# Side-chain preferences of a nanobody against a HIT domain-containing protein

The target is a HIT domain-containing protein, a member of the histidine triad family. The site considered here spans its N-terminal helical region, the adjoining loops and strands, and a patch near the C-terminus.

Target sequence: MENLWAPWRMNYIKSDKTKECIFCTGPQANDDMGRKLLFRGEFSFVIINIYPYSNGHLMVSPYRHLSCLTDLSPEELAEIGLLTQKSMKILRDSYHPDGFNIGYNIGKSGGAGFEEHIHCHIVPRWTGDTNFMPVLADTKVHPEHIEATFQRLYPVFQELKI

Starting nanobody (VHH): QVQLVESGGGLVQPGGSLRLSCVASGFTFSDFAYGAMGWFRQAPGKEREGLSLIPLGSSGTTSYSDSVKGRFTISRDNAKNTVYLQMNSLKPEDTAVYYCVALLERNFSIYKYWGQGTQVTVSS

The two are predicted to dock like this:
Amino acid sequence: MENLWAPWRMNYIKSDKTKECIFCTGPQANDDMGRKLLFRGEFSFVIINIYPYSNGHLMVSPYRHLSCLTDLSPEELAEIGLLTQKSMKILRDSYHPDGFNIGYNIGKSGGAGFEEHIHCHIVPRWTGDTNFMPVLADTKVHPEHIEATFQRLYPVFQELKI
Amino acid sequence: QVQLVESGGGLVQPGGSLRLSCVASGFTFSDFAYGAMGWFRQAPGKEREGLSLIPLGSSGTTSYSDSVKGRFTISRDNAKNTVYLQMNSLKPEDTAVYYCVALLERNFSIYKYWGQGTQVTVSS
């Protein structure tokens, strides 16, 4: 599915909005490969961060546009936790990281922007990579790298049962 | 800050051709491989109409509205940070202000930016 004329783009461009959330539009795009969406749960989904801090940087997000952990329903919170757990297992087997940073950025604290749609970051870590993270904020995305990540992980995620 | 500047509009007779250009500044196409650029137009008293979109990266395909398919061709030149619209077989109903649009993804949002527009008039 490679039609960039998809309804969500047309609807957005015609709207009065000046920006549109990737977590809202990604699942609606009907283009999981182009949007790097790895898995669709009932209340939440798993997507690759195309500006990653490390190889295999994933995000788990509810479909609903909510900004805070306290706004999640019990069902959303439970499924995000389960998808985070399953994602960590897949990343461990695929990338063999030494550890993970997992968590949320809530509110206007730190960084270059406010994250208006809540998502759980899953960041694989390797010993000695601590100085890598600040550089990634300014580093160009290499399309082949992200494509390789998608090709490696997507088939594994399609076999998930939850 | 992102800016889009259209050029190449003007007066042309029916059946003629024009090539519009949109030079982008404030970002580089290669830095936004998952972005897109495109062309819209608005005739007097009409709603803004989407014409074509082109992906900024190597994956994806161009798309066209039915009203211009086969007559208009969108292309881009990464070295010049420019998107083009080749308009052939122009008709009086193509008379409109033509706008360049960019869709750029950053900070987990897709941002939309418009150019100032360039007038195209197709008249005898």

All structures and binding outcomes are computed, and none has been checked by experiment. Numbering is sequential along each chain and follows no antibody scheme. Each variant is built on, and compared with, the best design so far, called the template.

## CDR3 and the target's N-terminal region

After p.Lys112Arg in CDR3, the predicted affinity for the target is lower. The template's Lys112 lies against target Tyr12 and Ile13 and hydrogen-bonds to the backbone of Tyr12, Ile13, Ser15 and Lys17. The variant cannot be placed reliably. Since arginine keeps the charge, the shape of lysine's compact ammonium group probably matters too.

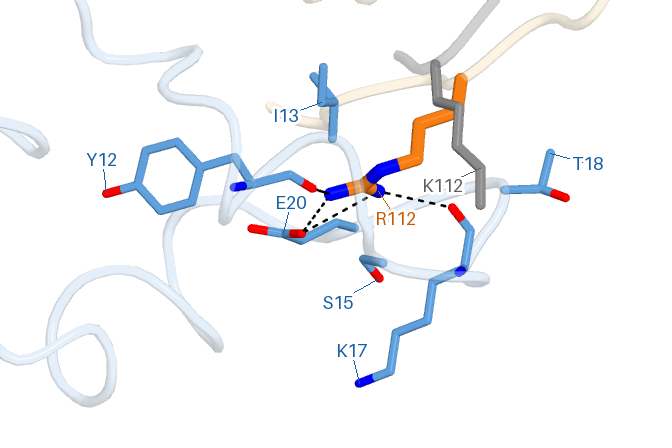
Binder p.Lys112Arg, with the old side chain gray, the new one orange, and target residues including Tyr12, Ile13, Ser15 and Lys17 blue. These views use one predicted model apiece and draw its polar contacts as dashes; the text follows the consensus of the predictions, so the two can differ.

For the variant combining p.Ile110Leu and p.Lys112Pro, predicted affinity falls steeply relative to the template. Binder Ile110 nestles against target Trp8, Tyr12 and Ile22, while its backbone bonds to Tyr12 and Glu20. No dependable complex emerges. Leucine shifts the branch point and proline removes the lysine's hydrogen-bond donors, but their effects are not separated here.

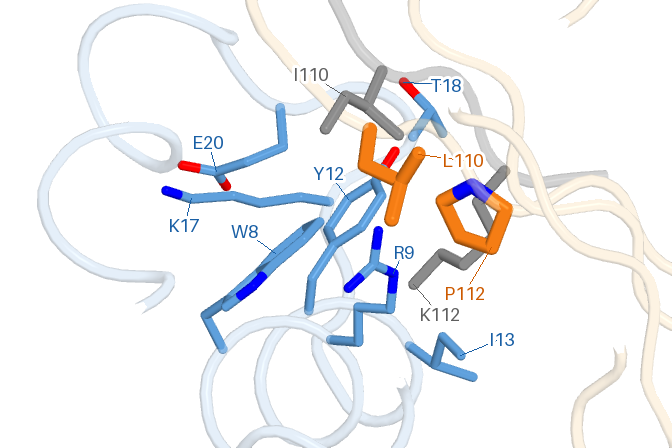
Binder p.Ile110Leu and p.Lys112Pro, overlaid on the template pose near target Trp8, Tyr12 and Ile13.

According to the prediction, p.Thr61Gln, p.Phe108Val and p.Lys112Phe together make the binder much worse at holding the target. Thr61 in CDR2 only grazes target Leu4, whereas Phe108 in CDR3 sits among target Ile22, Phe23, Met59, Glu115 and His119. The variant's placement is uncertain. Valine may underfill that pocket, and phenylalanine cannot replace the lysine's side-chain hydrogen bonds.

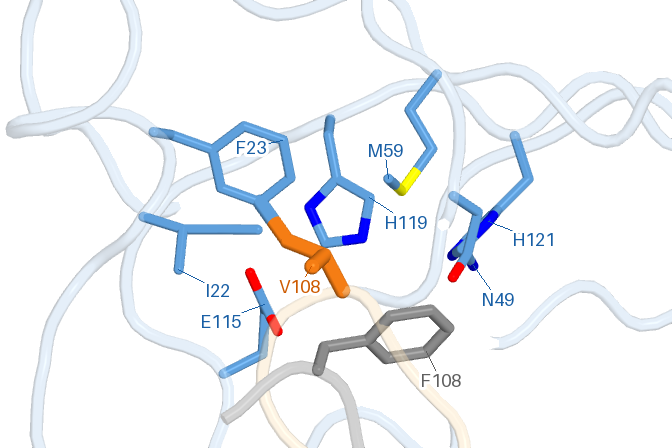
Binder p.Phe108Val among target Ile22, Phe23, Met59, Glu115 and His119.

As long as p.Ser109Glu is included, the binder is expected to underperform the template by a wide margin. Ser109 in CDR3 rests on target Lys19, so glutamate might seem a natural partner, yet no credible binding mode results. The original contact does not explain this, although repulsion from nearby target Glu20 and Glu116 is possible.

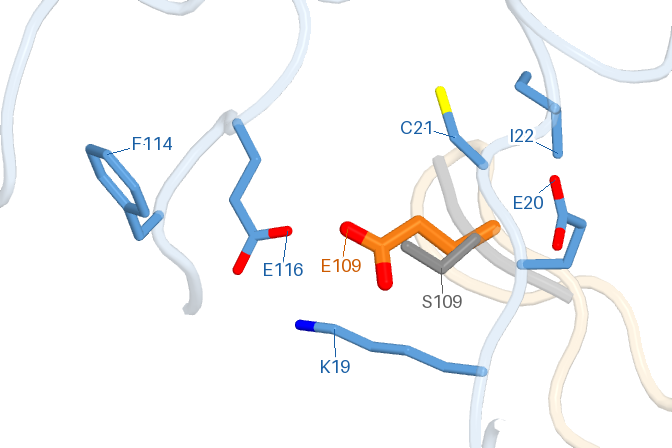
Binder p.Ser109Glu, overlaid on the template pose near target Lys19, Glu20 and Glu116.

After p.Leu103Asp, the computed affinity is far lower. Leu103 in CDR3 covers Arg9, Tyr12 and Ile13 on the target helix, and the variant has no well-defined position. Burying a carboxylate there probably costs more than any attraction to Arg9 repays.

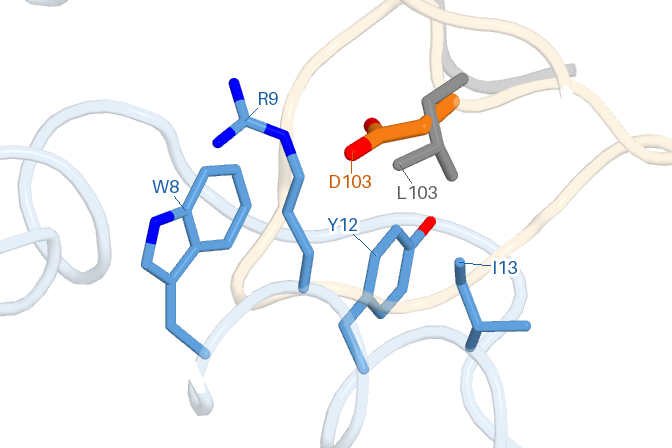
Binder p.Leu103Asp, superposed on the template pose beside target Arg9, Tyr12 and Ile13.

For the p.Lys112Gln variant, modelled affinity drops sharply, and no trustworthy complex is obtained. Glutamine can donate hydrogen bonds, but it is shorter than lysine and neutral. The target backbone around Tyr12 to Lys17 plausibly prefers a positive charge, as carbonyls at the end of a helix often do. The starting design remains the template.

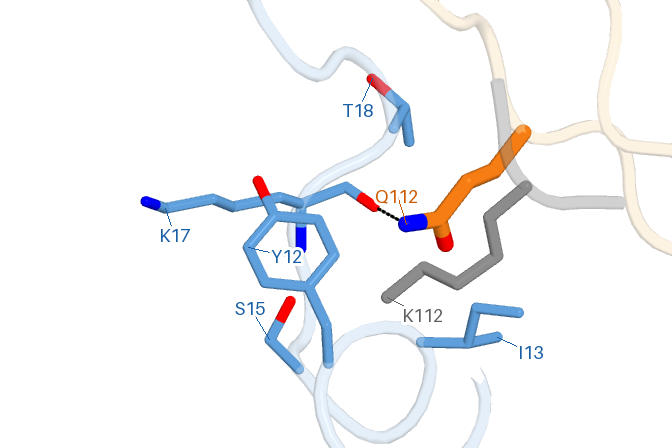
Binder p.Lys112Gln beside target Tyr12, Ile13, Ser15 and Lys17.

## CDR2 and the target's Leu4–Trp5 patch

The prediction is that p.Leu53Phe with p.Ile54Phe makes the binder better at holding the target. Binder Leu53 touches target Arg9, whereas Phe53 spreads over Leu4, Trp5, Met10 and Ile13. Position 54 goes from no persistent contact to brushing Leu4. Elsewhere, binder Ser63 gains a hydrogen bond to target Trp5, while binder Tyr34 and Phe40 lose contact with target Lys36 and Met10, respectively. Better coverage of the hydrophobic patch may explain the gain, though neither substitution is tested alone. Both enter the template.

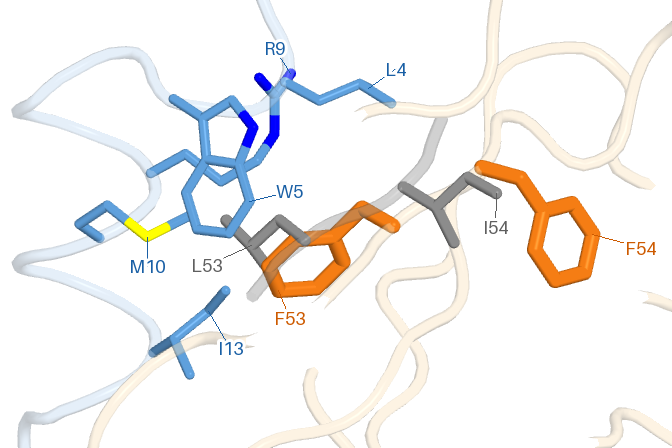
Binder p.Leu53Phe and p.Ile54Phe with target Leu4, Trp5, Arg9, Met10 and Ile13.

With p.Phe53Val, p.Pro55Ser and p.Thr62Phe included, the binder is predicted to outbind the template substantially. Val53 keeps target Leu4 and Trp5 but gives up Met10 and Ile13. Position 55 still only skims Leu4, and position 62 has no lasting contact before or after. Binder Val101 settles against target Ile13, and the backbone of binder Lys112 loses its bond to Tyr12. These contacts do not account for so large a gain, which may instead reflect the conformation of CDR2. All three substitutions are carried forward.

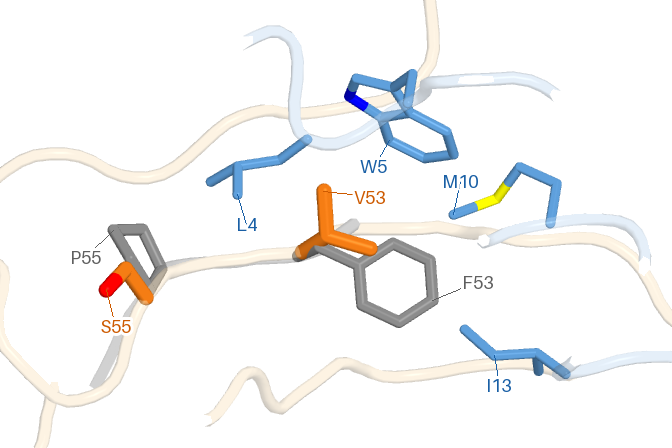
Binder p.Phe53Val and p.Pro55Ser with target Leu4, Trp5, Met10 and Ile13.

## CDR3 and its neighbouring loops

After p.Phe32Met, p.Leu103Ile and p.Ser109Tyr, the predicted affinity is much lower. Position 32 in CDR1 remains marginal to target Tyr51. Binder Ile103 keeps target Ile13 and reaches Trp5 but loses Arg9 and Tyr12, while Tyr109 lies along target Lys19, Glu20 and Cys21 and hydrogen-bonds to Glu116. Binder Glu105 gains a salt bridge to target Arg35, Lys112 regains its backbone bond to Tyr12 but stops packing against Thr18, and binder Val101 leaves Ile13. Poorer packing on the helix may outweigh the added polar contacts, though no single cause is isolated.

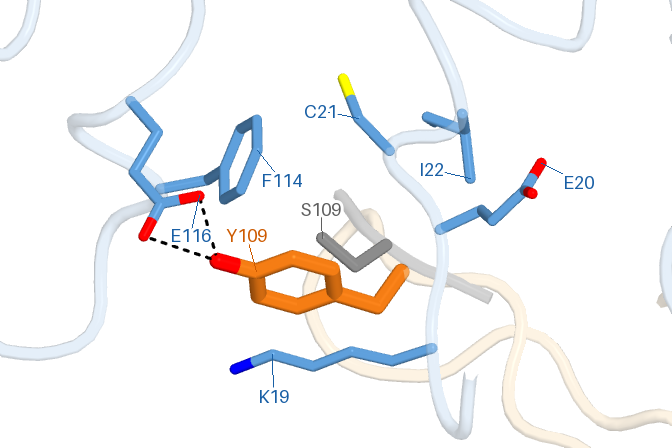
Binder p.Ser109Tyr beside target Lys19, Glu20, Cys21 and Glu116.

For p.Leu103Asp on the present template, computed affinity falls a long way. Leucine still covers target Arg9, Tyr12 and Ile13, and aspartate again leaves the complex poorly defined. The altered CDR2 apparently cannot compensate for a charge on this surface.

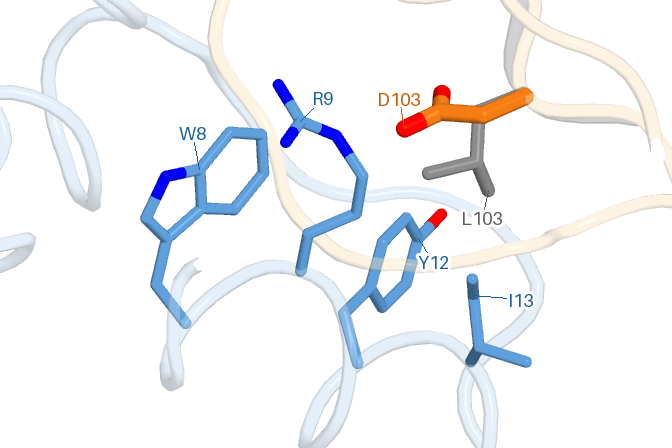
Binder p.Leu103Asp, laid onto the current template pose near target Trp8, Arg9, Tyr12 and Ile13.

According to the prediction, p.Ile110Tyr makes the binder far worse at holding the target. Isoleucine fits between target Trp8, Tyr12 and Ile22. In the variant the nanobody adopts a different pose, with Tyr110 touching target Tyr53 and hydrogen-bonding to target Arg125. The original recess is probably too tight for the phenolic ring.

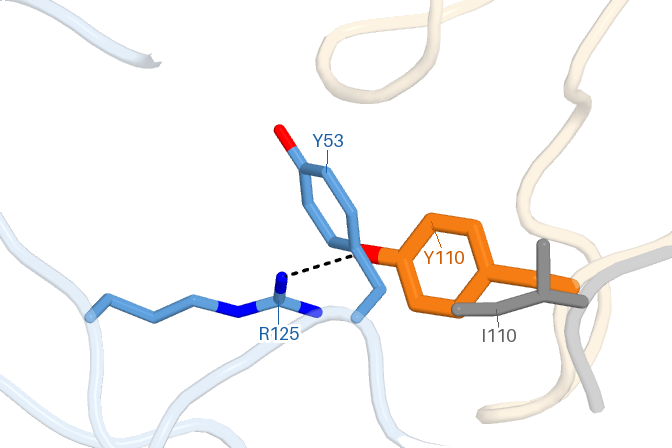
Binder p.Ile110Tyr near target Tyr53 and Arg125, with the old binder laid onto the new pose.

Carrying p.Val53Leu, p.Leu103Ala and p.Lys112Pro, the binder is expected to fall well short of the template. These positions ordinarily engage the target's Leu4–Trp5 patch, its helix and the following loop, respectively, and the variant finds no convincing arrangement. Alanine would cover less of the helix and proline would forfeit hydrogen bonds, but each substitution's share is unknown.

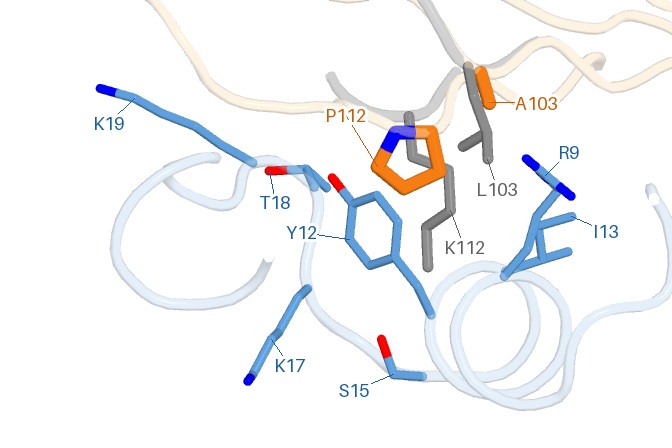
Binder p.Leu103Ala and p.Lys112Pro, overlaid on the template pose near target Arg9, Tyr12, Ile13 and Lys17.

After p.Ser109Glu with p.Lys112Pro, the modelled affinity is far lower. The template's serine meets target Lys19 and its lysine engages the loop just before it, whereas the variant's contacts cannot be assigned reliably. Glutamate alone is already damaging in the starting design, so this pair says little about proline itself.

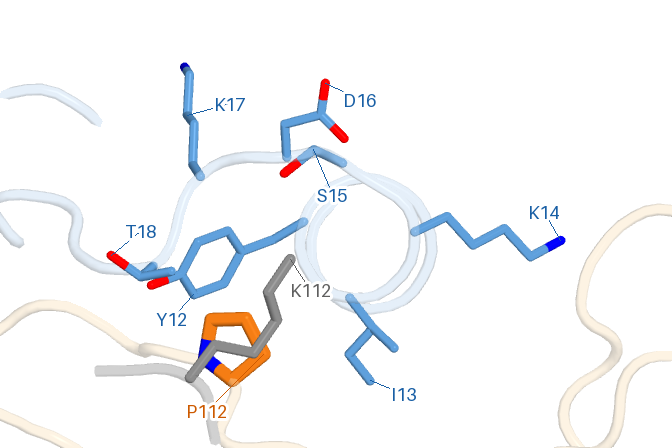
Binder p.Lys112Pro, superposed on the template pose beside target Tyr12 through Thr18.

For p.Lys112Pro alone, predicted affinity falls heavily, with no secure binding mode. In this template, Lys112 bonds to the backbone of target Tyr12, Ile13, Ser15 and Lys17, and its main chain pairs with that of Thr18. Proline lacks both the ammonium group and a backbone NH, and it restricts the loop, any of which could explain the loss.

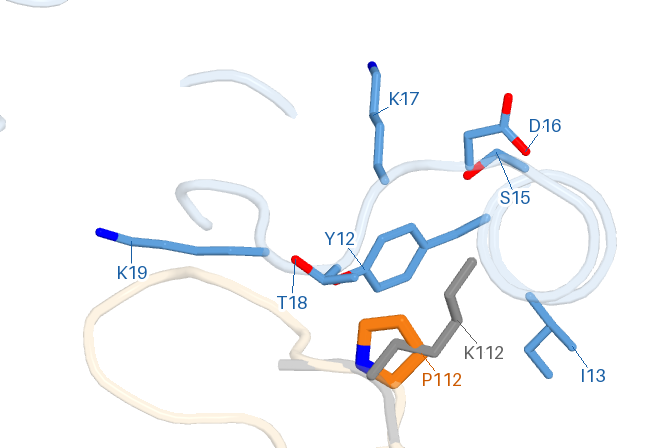
Binder p.Lys112Pro, laid onto the template pose near target Tyr12, Ser15, Lys17 and Thr18.

## CDR1 and CDR3 across the site

The prediction is that p.Ala36Val makes the binder better at holding the target. Ala36 in CDR1 scarcely reaches target Arg9, whereas valine packs against it, although binder Val101 loses its close contact with Ile13. The added methyl groups probably fill a small gap beside the arginine. This substitution joins the template.

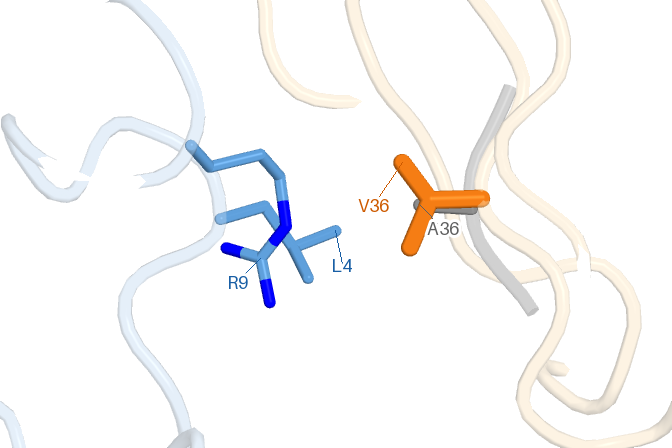
Binder p.Ala36Val with target Leu4 and Arg9.

As long as p.Val101Leu, p.Phe108Arg and p.Lys112His are included, the binder is predicted to trail the template badly. Val101 now only grazes target Ile13, but Phe108 fills the pocket at target Ile22, Phe23 and Met59, and Lys112 caps the helix. The variant cannot be positioned with confidence. A charge in that pocket and histidine's short reach are both plausible causes.

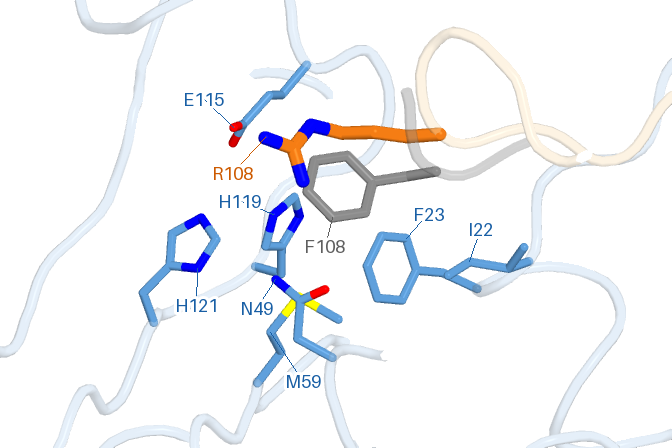
Binder p.Phe108Arg, overlaid on the template pose among target Ile22, Phe23, Met59 and His119.

After p.Tyr34Phe and p.Leu103Thr, the computed affinity is much lower. Tyr34 in CDR1 lies against target Ile50, His142, Pro143 and Ile146 and hydrogen-bonds to the backbone of His142 and Ile146. No reliable pose is found for the variant. Phenylalanine lacks the hydroxyl, and threonine offers the target helix less nonpolar surface than leucine, so either or both may be responsible.

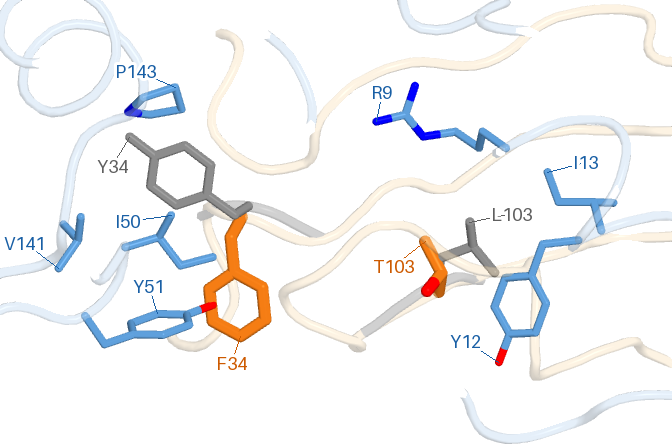
Binder p.Tyr34Phe and p.Leu103Thr, superposed on the template pose near target Tyr12, Ile13, Ile50 and Pro143.

For the p.Tyr111His variant, predicted affinity stays roughly level with the template. Both rings rest on target Lys19 from CDR3, suggesting that a smaller, more polar ring can serve this contact. The template keeps its tyrosine.

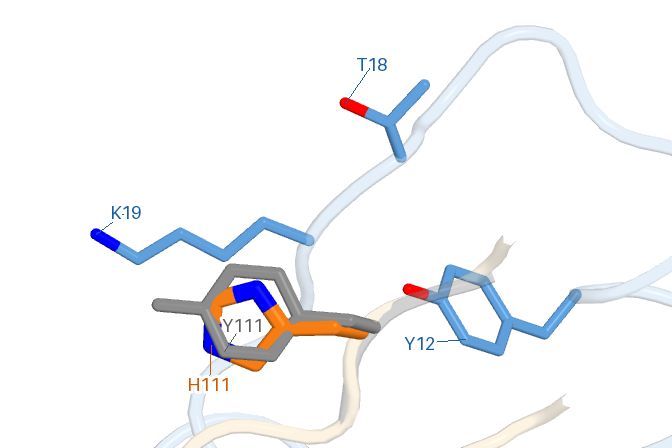
Binder p.Tyr111His beside target Tyr12, Thr18 and Lys19.

## The interface as a whole

The best design of the series carries p.Ala36Val, p.Leu53Val, p.Ile54Phe, p.Pro55Ser and p.Thr62Phe. Its interface is modelled with confidence, and its predicted binding is far better than that of the starting nanobody.

Its sequence is: QVQLVESGGGLVQPGGSLRLSCVASGFTFSDFAYGVMGWFRQAPGKEREGLSVFSLGSSGTFSYSDSVKGRFTISRDNAKNTVYLQMNSLKPEDTAVYYCVALLERNFSIYKYWGQGTQVTVSS

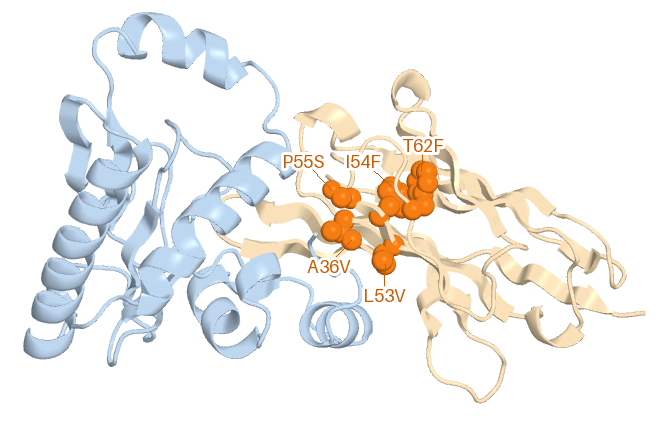
The whole final complex, with the target pale blue, the binder pale orange and side chains that differ from the start as orange spheres.

The predictions favor an interface centred on CDR3, with leucine at 103 over the target helix, isoleucine at 110 between target Trp8, Tyr12 and Ile22, and lysine at 112 against the backbone where the helix ends. Serine suits position 109, while 111 accepts tyrosine or histidine. They also support keeping binder Phe108 in its largely hydrophobic pocket and Tyr34 on the C-terminal patch, although these are only changed alongside other residues.

Around this core, the predictions favor modest hydrophobic side chains: valine at 36 against target Arg9, and valine at 53 against target Leu4 and Trp5, the latter as part of a CDR2 with Phe54, Ser55 and Phe62. They disfavor aspartate at 103, glutamate at 109, a bulky tyrosine at 110 and every tested replacement of Lys112, even arginine.